Edits to a nanobody against a Rieske 2Fe-2S domain-containing protein

The target is a gammaproteobacterial Rieske 2Fe-2S domain-containing protein, possibly one domain of it.

Target sequence: MTIICSIADLSEGQPKIIEVAGMGSLIVLLKRGQTQVFKNRCPHANARLNADSDNILAYDEYHIYCQLHGAQFDPYTGQCVLGPCRGQGLTRLSSAVEKGLVVLKDFDQPDIV

Starting nanobody, numbered sequentially rather than by an antibody scheme: QVQLVESGGGLVQAGGSLRLSCAASGRTSSIEVNGWFRQAPGKEREFVAAILRIDGSTYYADSVKGRFTISRDNAKNTVYLQMNSLKPEDTAVYYCAAKGFTPSGGIIRVEPYWGQGTQVTVSS

Folding the sequences together gives this model.
């Protein structure tokens, strides 16, 4: 498992960009005690969602928002719900919260550090 | 930026003890996890122990549980590995490691840091 941030670094419902050396850019979202982790790569634009600012929450305060073309994604599944990304979505990574830390679970060699 | 320096390695007989130290300098307030890894000749680097800053929780590889203890002295920015009941299979280069979480604008950067390693040799 890989530790990517602390729960203390997250605000409820606010997507957070985490840059992990050797792994790239991730989106972490805390909602109701559960975390969702996605790769920070918009499937339409093939680029990071945070083009202009690091706030990638849509105005509805619910969907994840890509600043390039306004695509919006479901915060639980990463599926595209608006914009030029029909049938596509953000890549979701398996995660858990352990002792106040967000960890990724899908690695061949777990590395707590 | 964080720099880690290990010390305390050496030659010891089986059943003996050693205490490794890892001194951290630089932007040490960003460190959220400290740990120890080891690499024996011809083997891949393996996890030994870790300690979390947030609550002091510890983790150990099964091969060292009950024999090794990780601890942290926050005032000295130093992490220790107390190794007791040493076995020949504990022979390895021991690396201190840290994972730092650094705010940068509206994002957090997660970076690993490694020491240069210290040799531990356990003779039978």
């Amino acid at each position: 498992m890989t530790i990517i941030c602390s729960i203390a670094d997250l605000s409820e419902g606010q997507p957070k960009i985490i840059e992990v050396a050797g792994m790239g850019s991730l989106i972490v979202l805390l909602k109701r005690g559960q975390t969702q982790v996605f790769k920070n790569r918009c499937p339409h634009a093939n680029a990071r969602l945070n083009a202009d600012s690091d706030n990638i929450l849509a105005y509805d305060e619910y969907h994840i928002y890509c600043q390039l073309h306004g695509a919006q994604f479901d915060p639980y599944t990463g599926q595209c719900v608006l914009g030029p990304c029909r049938g596509q979505g953000l890549t979701r990574l398996s995660s858990a919260v352990e002792k106040g830390l967000v960890v990724l679970k899908d690695f061949d060699q777990p590395d707590i550090v | 930026q964080v720099q880690l320096v290990e010390s305390g390695g050496g030659l010891v007989q089986a059943g003996g003890s050693l205490r490794l130290s890892c001194a951290a300098s630089g932007r040490t307030s960003s460190i959220e996890v400290n740990g120890w890894f080891r690499q024996a000749p011809g083997k891949e680097r393996e996890f030994v122990a870790a300690i979390l800053r947030i609550d002091g929780s510890t983790y150990y590889a099964d091969s060292v549980k009950g024999r090794f203890t990780i601890s942290r002295d926050n005032a000295k920015n130093t992490v220790y590995l107390q190794m007791n009941s040493l076995k020949p299979e504990d022979t390895a280069v021991y690396y201190c490691a840290a994972k730092g979480f650094t705010p940068s604008g509206g994002i957090i950067r997660v970076e690993p840091y490694w020491g240069q390693g210290t040799q531990v040799t356990v003779s039978s």

All structures and binding outcomes here come from computation, not measurement.

Given phenylalanine 101 to valine and isoleucine 107 to threonine in the binder's CDR3, the model expects diminished binding relative to the starting design, which remains the current lead. Phe101 lies against target Ile3, Ile4 and Cys5, whereas valine only grazes target Asp9. Ile107 reaches target Ile17, Glu19 and Asp54, of which threonine keeps Ile17. Both edits remove nonpolar surface, and either could be responsible.

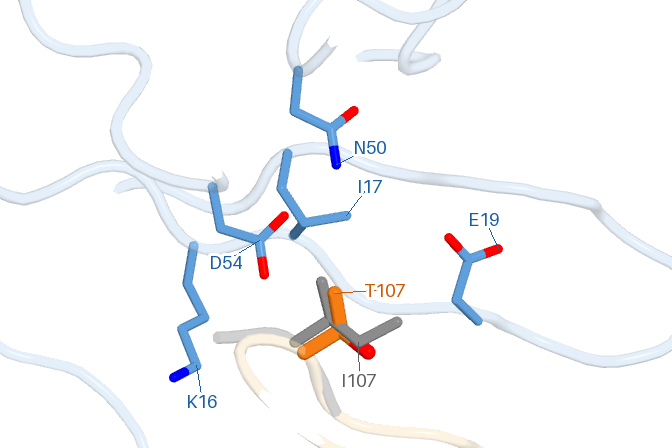
Isoleucine 107 to threonine near target Ile17, Glu19 and Asp54, with the old side chain gray, the new one orange and the target blue. Each close-up shows one of several predicted models, with close polar atoms joined by dashes; some don't hold up in repeat predictions, and the text doesn't count them.

For the CDR2 mutant with leucine 52 to proline and tyrosine 59 to glutamate, we would expect much weaker binding than the current lead's. Proline keeps little of leucine's contact with target Leu101, and glutamate loses tyrosine's contacts with target Met1 and Ile112. A carboxylate probably suits these nonpolar partners poorly, and proline may distort the backbone.

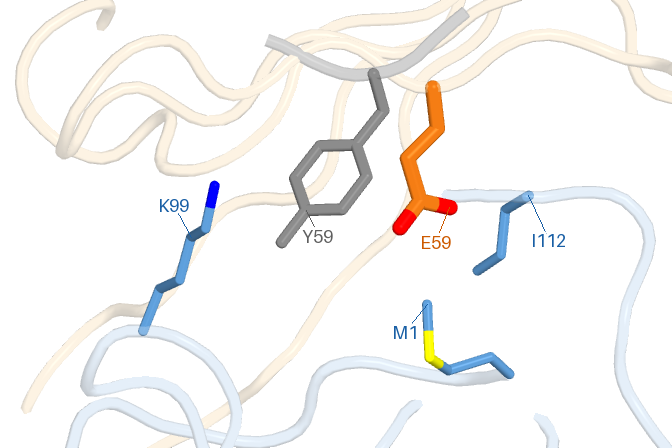
Tyrosine 59 to glutamate, with target Met1, Lys99 and Ile112.

Alanine 97 to histidine, isoleucine 107 to leucine and glutamate 111 to glycine, all in CDR3, produce far weaker predicted binding. Before the edits, Ala97 and Glu111 only brush target Val113 and Ala21, respectively, while Ile107 sits firmly in the interface. The model cannot place the mutant reliably, so its contacts offer no explanation.

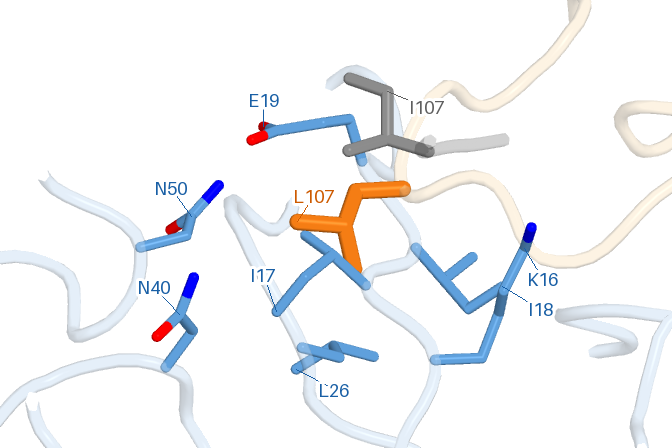
Isoleucine 107 to leucine, overlaid on the earlier pose, near target Ile17 and Glu19.

Leucine 52 to valine, tyrosine 59 to histidine and isoleucine 108 to proline are modelled together, and the predicted verdict is a large loss. The complex is too uncertain to show what becomes of the CDR2 contacts with target Leu101, Met1 and Ile112. In the current lead, CDR3 Ile108 rests against target Asp9, Lys16 and Ile18 and pairs its backbone with target Ile17 and Glu19. Proline lacks an amide hydrogen and could interrupt that pairing.

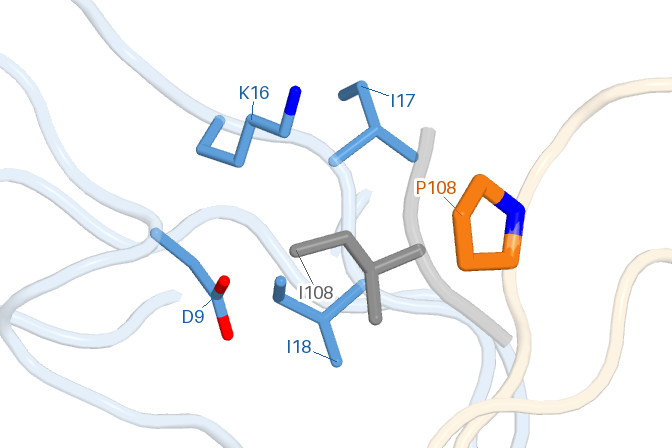
Isoleucine 108 to proline, overlaid on the earlier pose, with target Asp9, Lys16, Ile17 and Ile18.

Given threonine 58 to serine and isoleucine 108 to phenylalanine, the model expects greatly diminished binding. No dependable arrangement emerges. Because CDR2 Thr58 has no lasting contact to lose, position 108 is the likelier cause. Isoleucine's branched side chain favors a strand and may fit beside target Ile18 in a way that a ring does not.

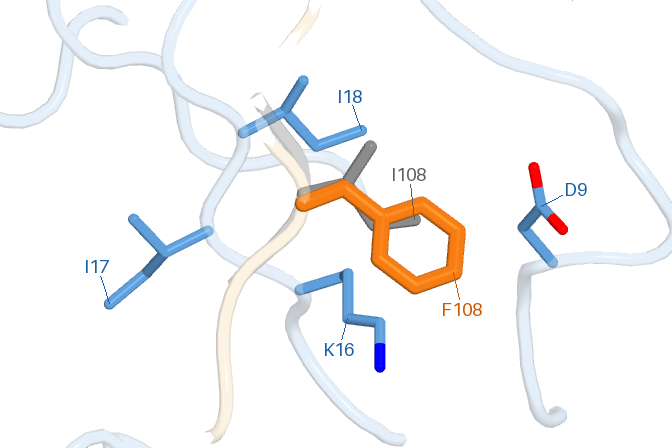
Isoleucine 108 to phenylalanine, with target Asp9, Lys16, Ile17 and Ile18.

For phenylalanine 101 to histidine with arginine 109 to aspartate, we would expect much weaker binding. The mutant's placement is again uncertain. Histidine puts a polar ring where phenylalanine meets target Ile3, Ile4 and Cys5. CDR3 Arg109 lightly contacts target Glu19, so aspartate there could introduce repulsion.

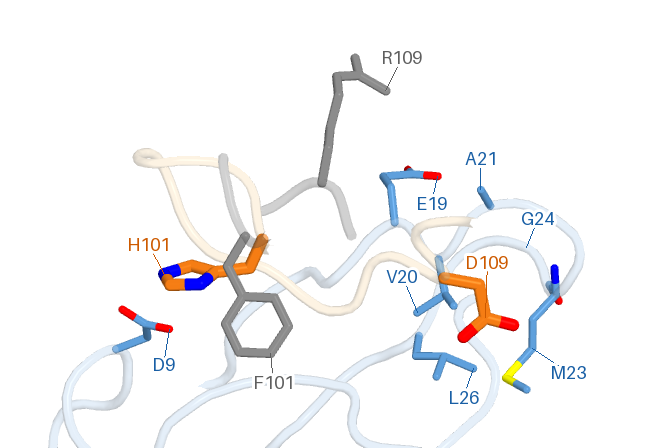
Phenylalanine 101 to histidine and arginine 109 to aspartate, overlaid on the earlier pose, near target Asp9 and Glu19.

Alanine 50 to isoleucine, tyrosine 59 to tryptophan and valine 110 to leucine produce far weaker predicted binding. In the current lead, Ala50 and Tyr59 of CDR2 both meet target Ile112, and CDR3 Val110 nestles against target Ile4 and Val20 while pairing its backbone with Glu19 and Ala21. All the replacements are larger, so crowding is plausible, but there is no reliable structure to confirm it.

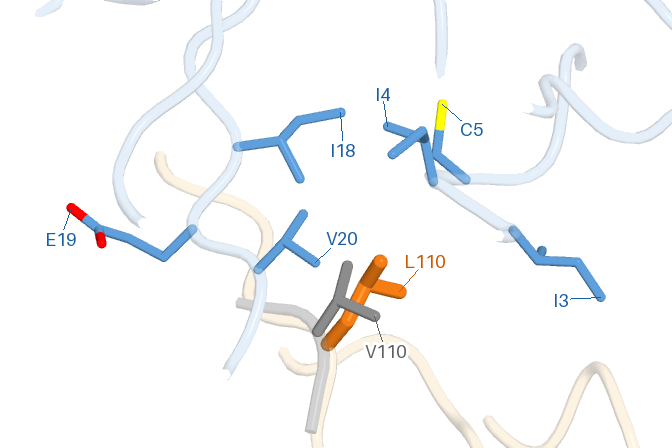
Valine 110 to leucine near target Ile4, Ile18 and Val20.

With alanine 98 to isoleucine, phenylalanine 101 to serine and isoleucine 108 to arginine, the predicted verdict is a large loss. The model finds no convincing fit. The mutant adds bulk at CDR3 Ala98, which only skims target Val113, removes the ring at 101, and puts a positive charge where Ile108 meets target Lys16 and Ile18. None of these edits is isolated, and the starting design remains the current lead.

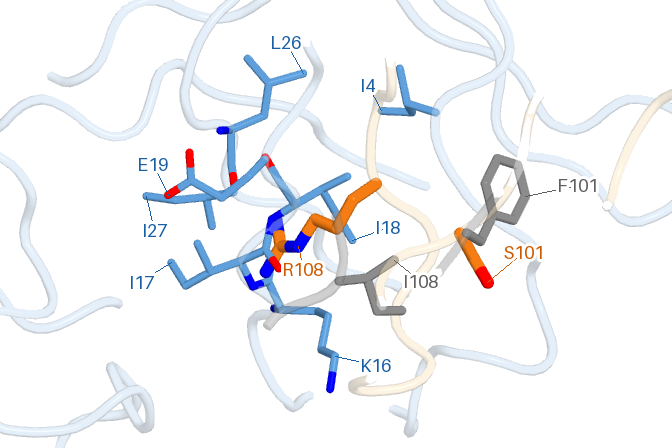
Isoleucine 108 to arginine and phenylalanine 101 to serine, overlaid on the earlier pose, near target Ile4, Lys16 and Ile18.

Given glutamate 32 to leucine and glycine 106 to asparagine, the model expects improved binding. CDR1 Glu32 has no lasting contact, whereas leucine reaches target Ser6. CDR3 Gly106 hydrogen-bonds through its backbone to target Lys16 and Asp54. Asparagine instead lies against target Gln14 and Asp54 and forms a backbone bond with Ile17, apparently extending the strand pairing. Binder Gly105 takes up a bond to target Lys16, although some contacts elsewhere lapse. The credit is shared, and both edits enter the current lead.

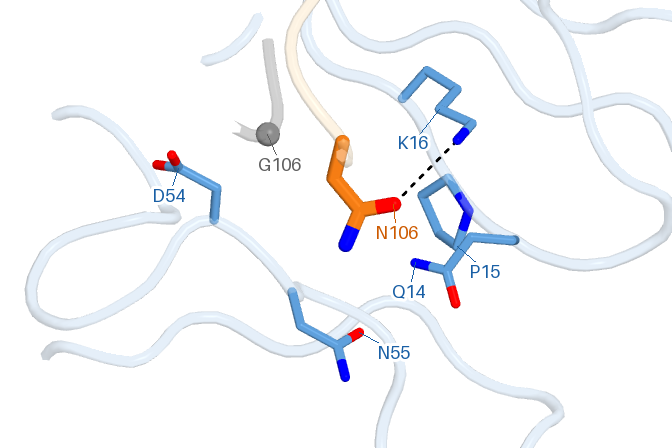
Glycine 106 to asparagine, with target Gln14, Pro15, Lys16, Asp54 and Asn55.

For asparagine 34 to threonine with phenylalanine 101 to threonine, we would expect binding on par with the current lead's. CDR1 position 34 only brushes target Ile112 in either form. Thr101 trades the ring's contacts with target Ile3, Ile4 and Cys5 for a hydrogen bond to Asp9, while binder Leu32 shifts to target Cys5 and Leu101. These changes may offset one another, and neither edit is kept.

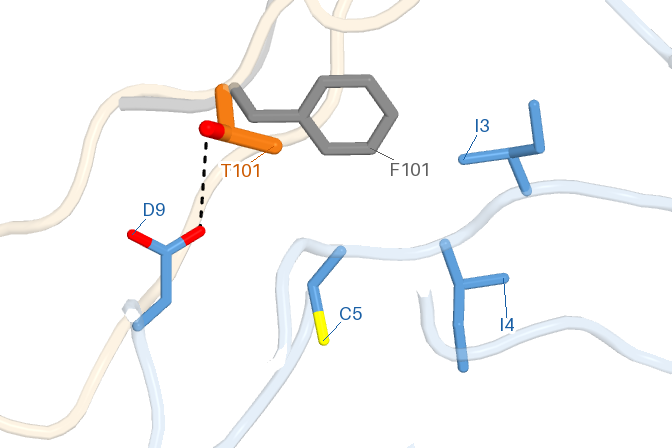
Phenylalanine 101 to threonine, with target Ile3, Ile4, Cys5 and Asp9.

Proline 103 to isoleucine, isoleucine 107 to threonine and proline 112 to valine, all in CDR3, produce weaker predicted binding. Position 103 stays against target Asp9, and Val112 adds target Ile112 to proline's contact with Val113. Thr107 exchanges target Glu19 for Ile17 and hydrogen-bonds to Asp54, but binder Leu32, Val33 and Leu52 each lose a contact. The new polar bonding evidently does not compensate.

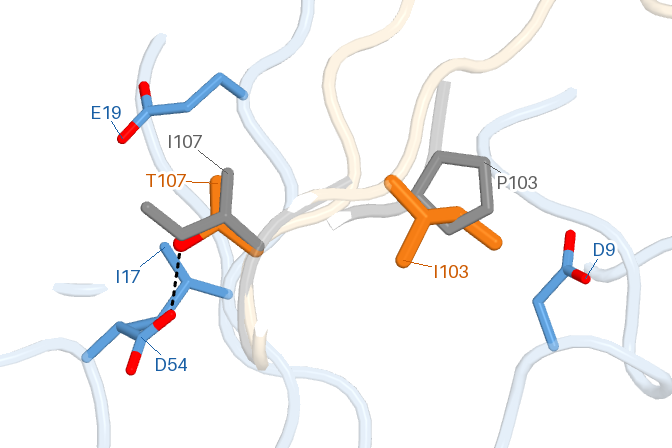
Isoleucine 107 to threonine and proline 103 to isoleucine, with target Asp9, Ile17, Glu19 and Asp54.

With asparagine 34 to threonine, isoleucine 107 to threonine and proline 112 to valine, the predicted verdict is a loss. Positions 34 and 112 keep their previous contacts. Thr107 touches target Ile17 and Glu19 and again bonds to Asp54, so its contacts do not explain the decline. Burying a hydroxyl in place of hydrocarbon may cost more than the bond returns.

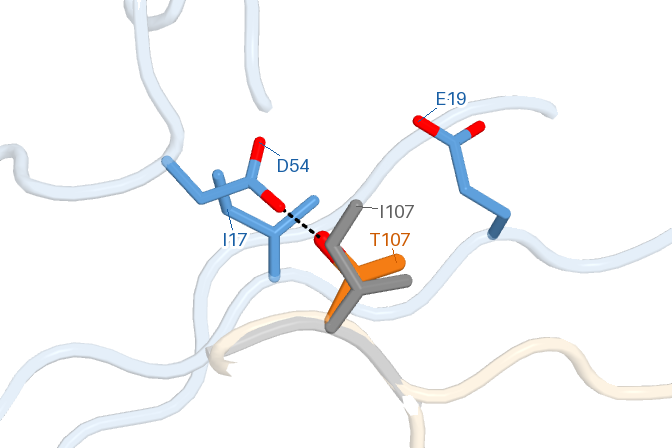
Isoleucine 107 to threonine, with target Ile17, Glu19 and Asp54.

Given glycine 100 to alanine, proline 103 to isoleucine and proline 112 to valine, the model expects diminished binding. CDR3 position 100 has no lasting target contact before or after, and Ile103 and Val112 stay beside target Asp9 and Val113. Binder Phe101 loses target Ile3, and Ile107 loses Glu19. A change in loop shape, perhaps from replacing the flexible glycine, could be responsible.

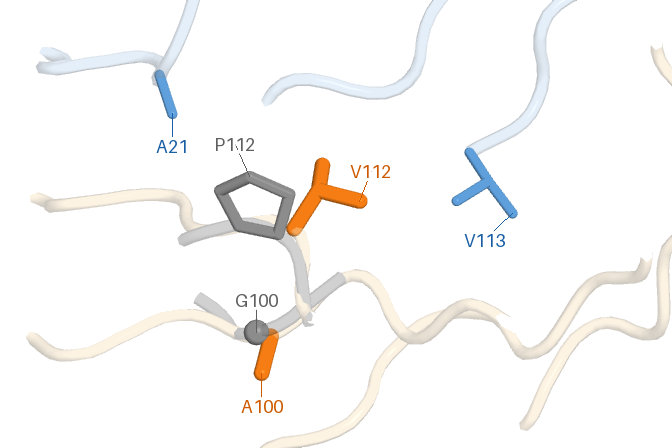
Proline 112 to valine and glycine 100 to alanine, with target Ala21 and Val113.

For asparagine 34 to threonine, proline 103 to isoleucine and isoleucine 107 to threonine, we would expect weaker binding. Thr34 remains peripheral, and Ile103 only grazes target Asp9. Thr107 meets target Ile17 and bonds to Asp54 but loses Glu19. Binder Phe101 also gives up target Ile3 and Ile4 for Asp9, which suggests poorer coverage of that nonpolar patch.

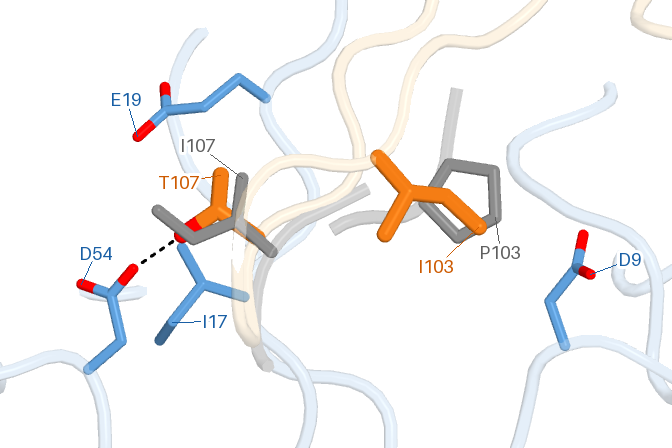
Isoleucine 107 to threonine and proline 103 to isoleucine, with target Asp9, Ile17, Glu19 and Asp54.

Proline 103 to isoleucine and isoleucine 107 to threonine, with no further edit, produce weaker predicted binding. Ile103 keeps target Asp9, and Thr107 again swaps target Glu19 for Ile17 and bonds to Asp54. Binder Asn106 gains hydrogen bonds, while Gly105 loses its bond to target Lys16. Every mutant containing Thr107 falls behind, which casts suspicion on it, although it is never tested alone.

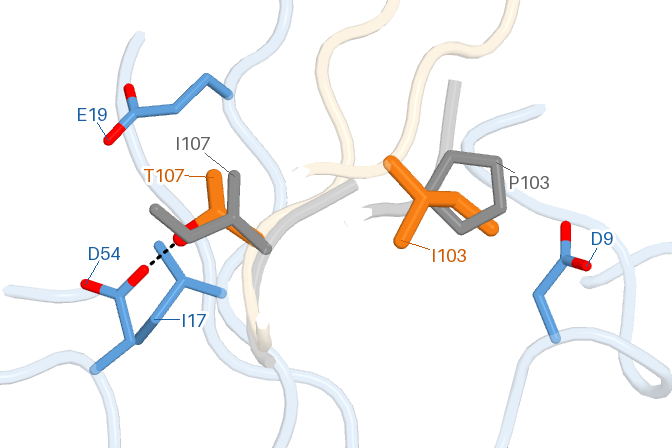
Isoleucine 107 to threonine and proline 103 to isoleucine near target Asp9, Ile17, Glu19 and Asp54.

With phenylalanine 101 to threonine, proline 103 to isoleucine and proline 112 to valine, the predicted verdict is a gain. Thr101 keeps target Cys5, releases Ile3 and Ile4, and hydrogen-bonds to Asp9. Ile103 stays against target Asp9, while Val112 touches target Val113 more lightly than proline does. Binder Leu32, Tyr59 and Lys99 gain target Cys5, Ile112 and Ile3, respectively. Each edit also occurs in mutants that do not improve, so the benefit seems to depend on the combination. All three enter the current lead.

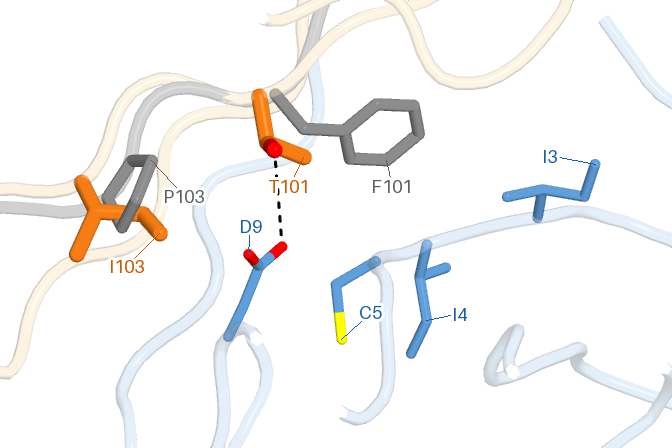
Phenylalanine 101 to threonine and proline 103 to isoleucine, with target Ile3, Ile4, Cys5 and Asp9.

Given isoleucine 54 to glutamate and valine 110 to phenylalanine, the model expects greatly diminished binding. CDR2 Ile54 only skims target Lys99, whereas glutamate contacts both Lys99 and Leu101. Phe110 adds target Ile3 and Ile18 to valine's Ile4 and Val20, but the backbone pairing with Glu19 disappears. As with leucine, the larger side chain may not fit, here apparently prying the strands apart.

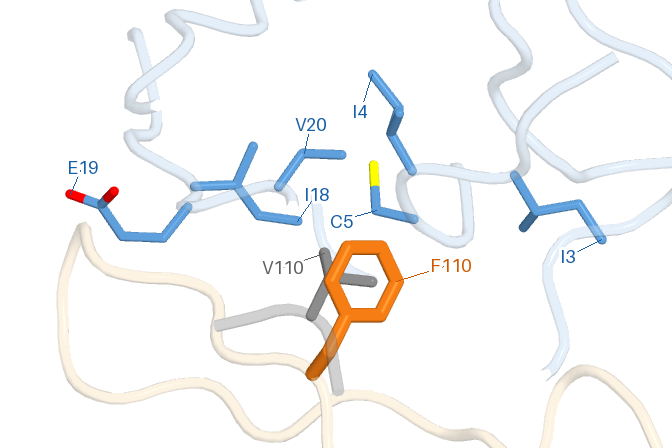
Valine 110 to phenylalanine near target Ile3, Ile4, Ile18, Glu19 and Val20.

For aspartate 55 to glutamate with isoleucine 107 to tyrosine, we would expect binding on par with the current lead's. The longer CDR2 acid makes fuller contact with target Lys99. Tyr107 retains target Ile17 and Asp54 and adds Glu19, while binder Val110 loses target Ile4. Position 107 seems to have room for a ring, but neither edit is kept.

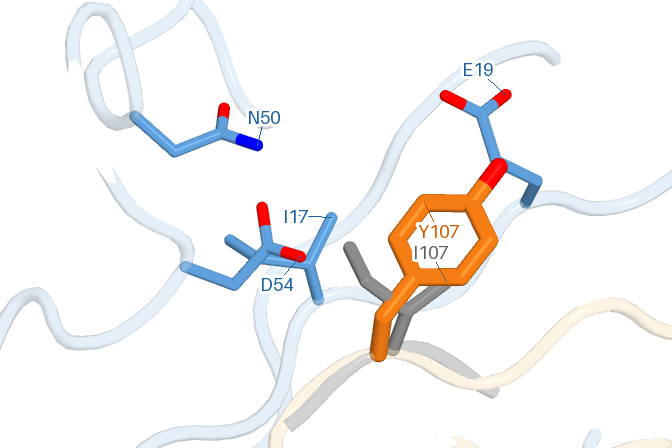
Isoleucine 107 to tyrosine, with target Ile17, Glu19, Asn50 and Asp54.

Leucine 32 to glutamate, isoleucine 103 to proline and asparagine 106 to glycine, all reversions, produce far weaker predicted binding. Glu32 gives up target Cys5 and Leu101 and brings its negative charge near Asp9. Pro103 leaves target Asp9, and binder Thr101 loses its bond there. Gly106 bonds to target Lys16 and Asp54 but no longer pairs with Ile17. The result supports these positions as a group without ranking them.

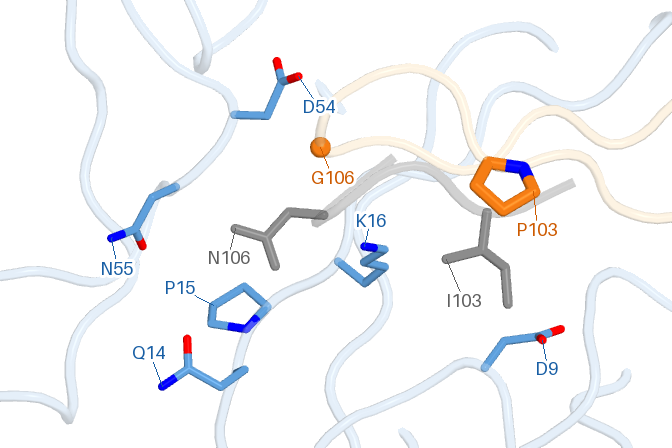
Asparagine 106 to glycine and isoleucine 103 to proline near target Asp9, Gln14, Lys16 and Asp54.

The best design overall carries Leu32, Thr101, Ile103, Asn106 and Val112. It is predicted to bind better than the start, with a confidently modelled interface.

Final sequence: QVQLVESGGGLVQAGGSLRLSCAASGRTSSILVNGWFRQAPGKEREFVAAILRIDGSTYYADSVKGRFTISRDNAKNTVYLQMNSLKPEDTAVYYCAAKGTTISGNIIRVEVYWGQGTQVTVSS

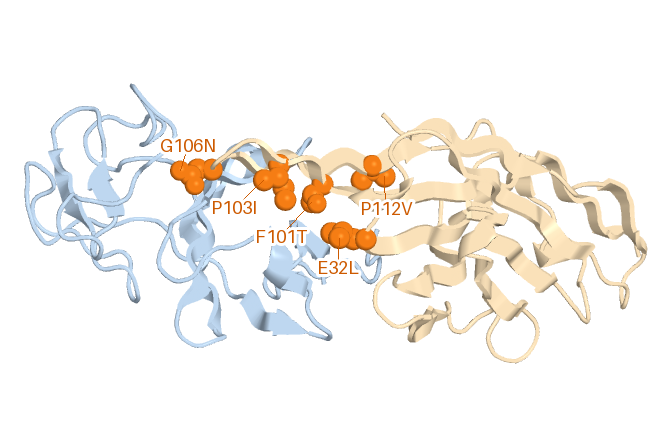
The final complex, with the target pale blue, the binder pale orange and side chains that differ from the start as orange spheres.

The predictions favor a CDR3 that pairs with target Ile17 and Glu19 through the backbones of binder Asn106, Ile108 and Val110. They favor branched nonpolar side chains at 108 and 110, facing target Ile18, Ile4 and Val20, and isoleucine or tyrosine at 107. Around target Cys5 and Asp9, the preferred binder combination is nonpolar Leu32 and Ile103 with a hydrogen-bonding Thr101. Binder Ala50, Leu52 and Tyr59 cover target Ile112 and Leu101, while binder Lys99 bonds to the backbone of target Ile3. Because the edits come in groups, the cautions are inferences: avoid replacing Ile108, enlarging Val110, putting threonine at 107, disturbing the CDR2 side chains at 52 and 59, or placing acids near target Asp9 and Glu19.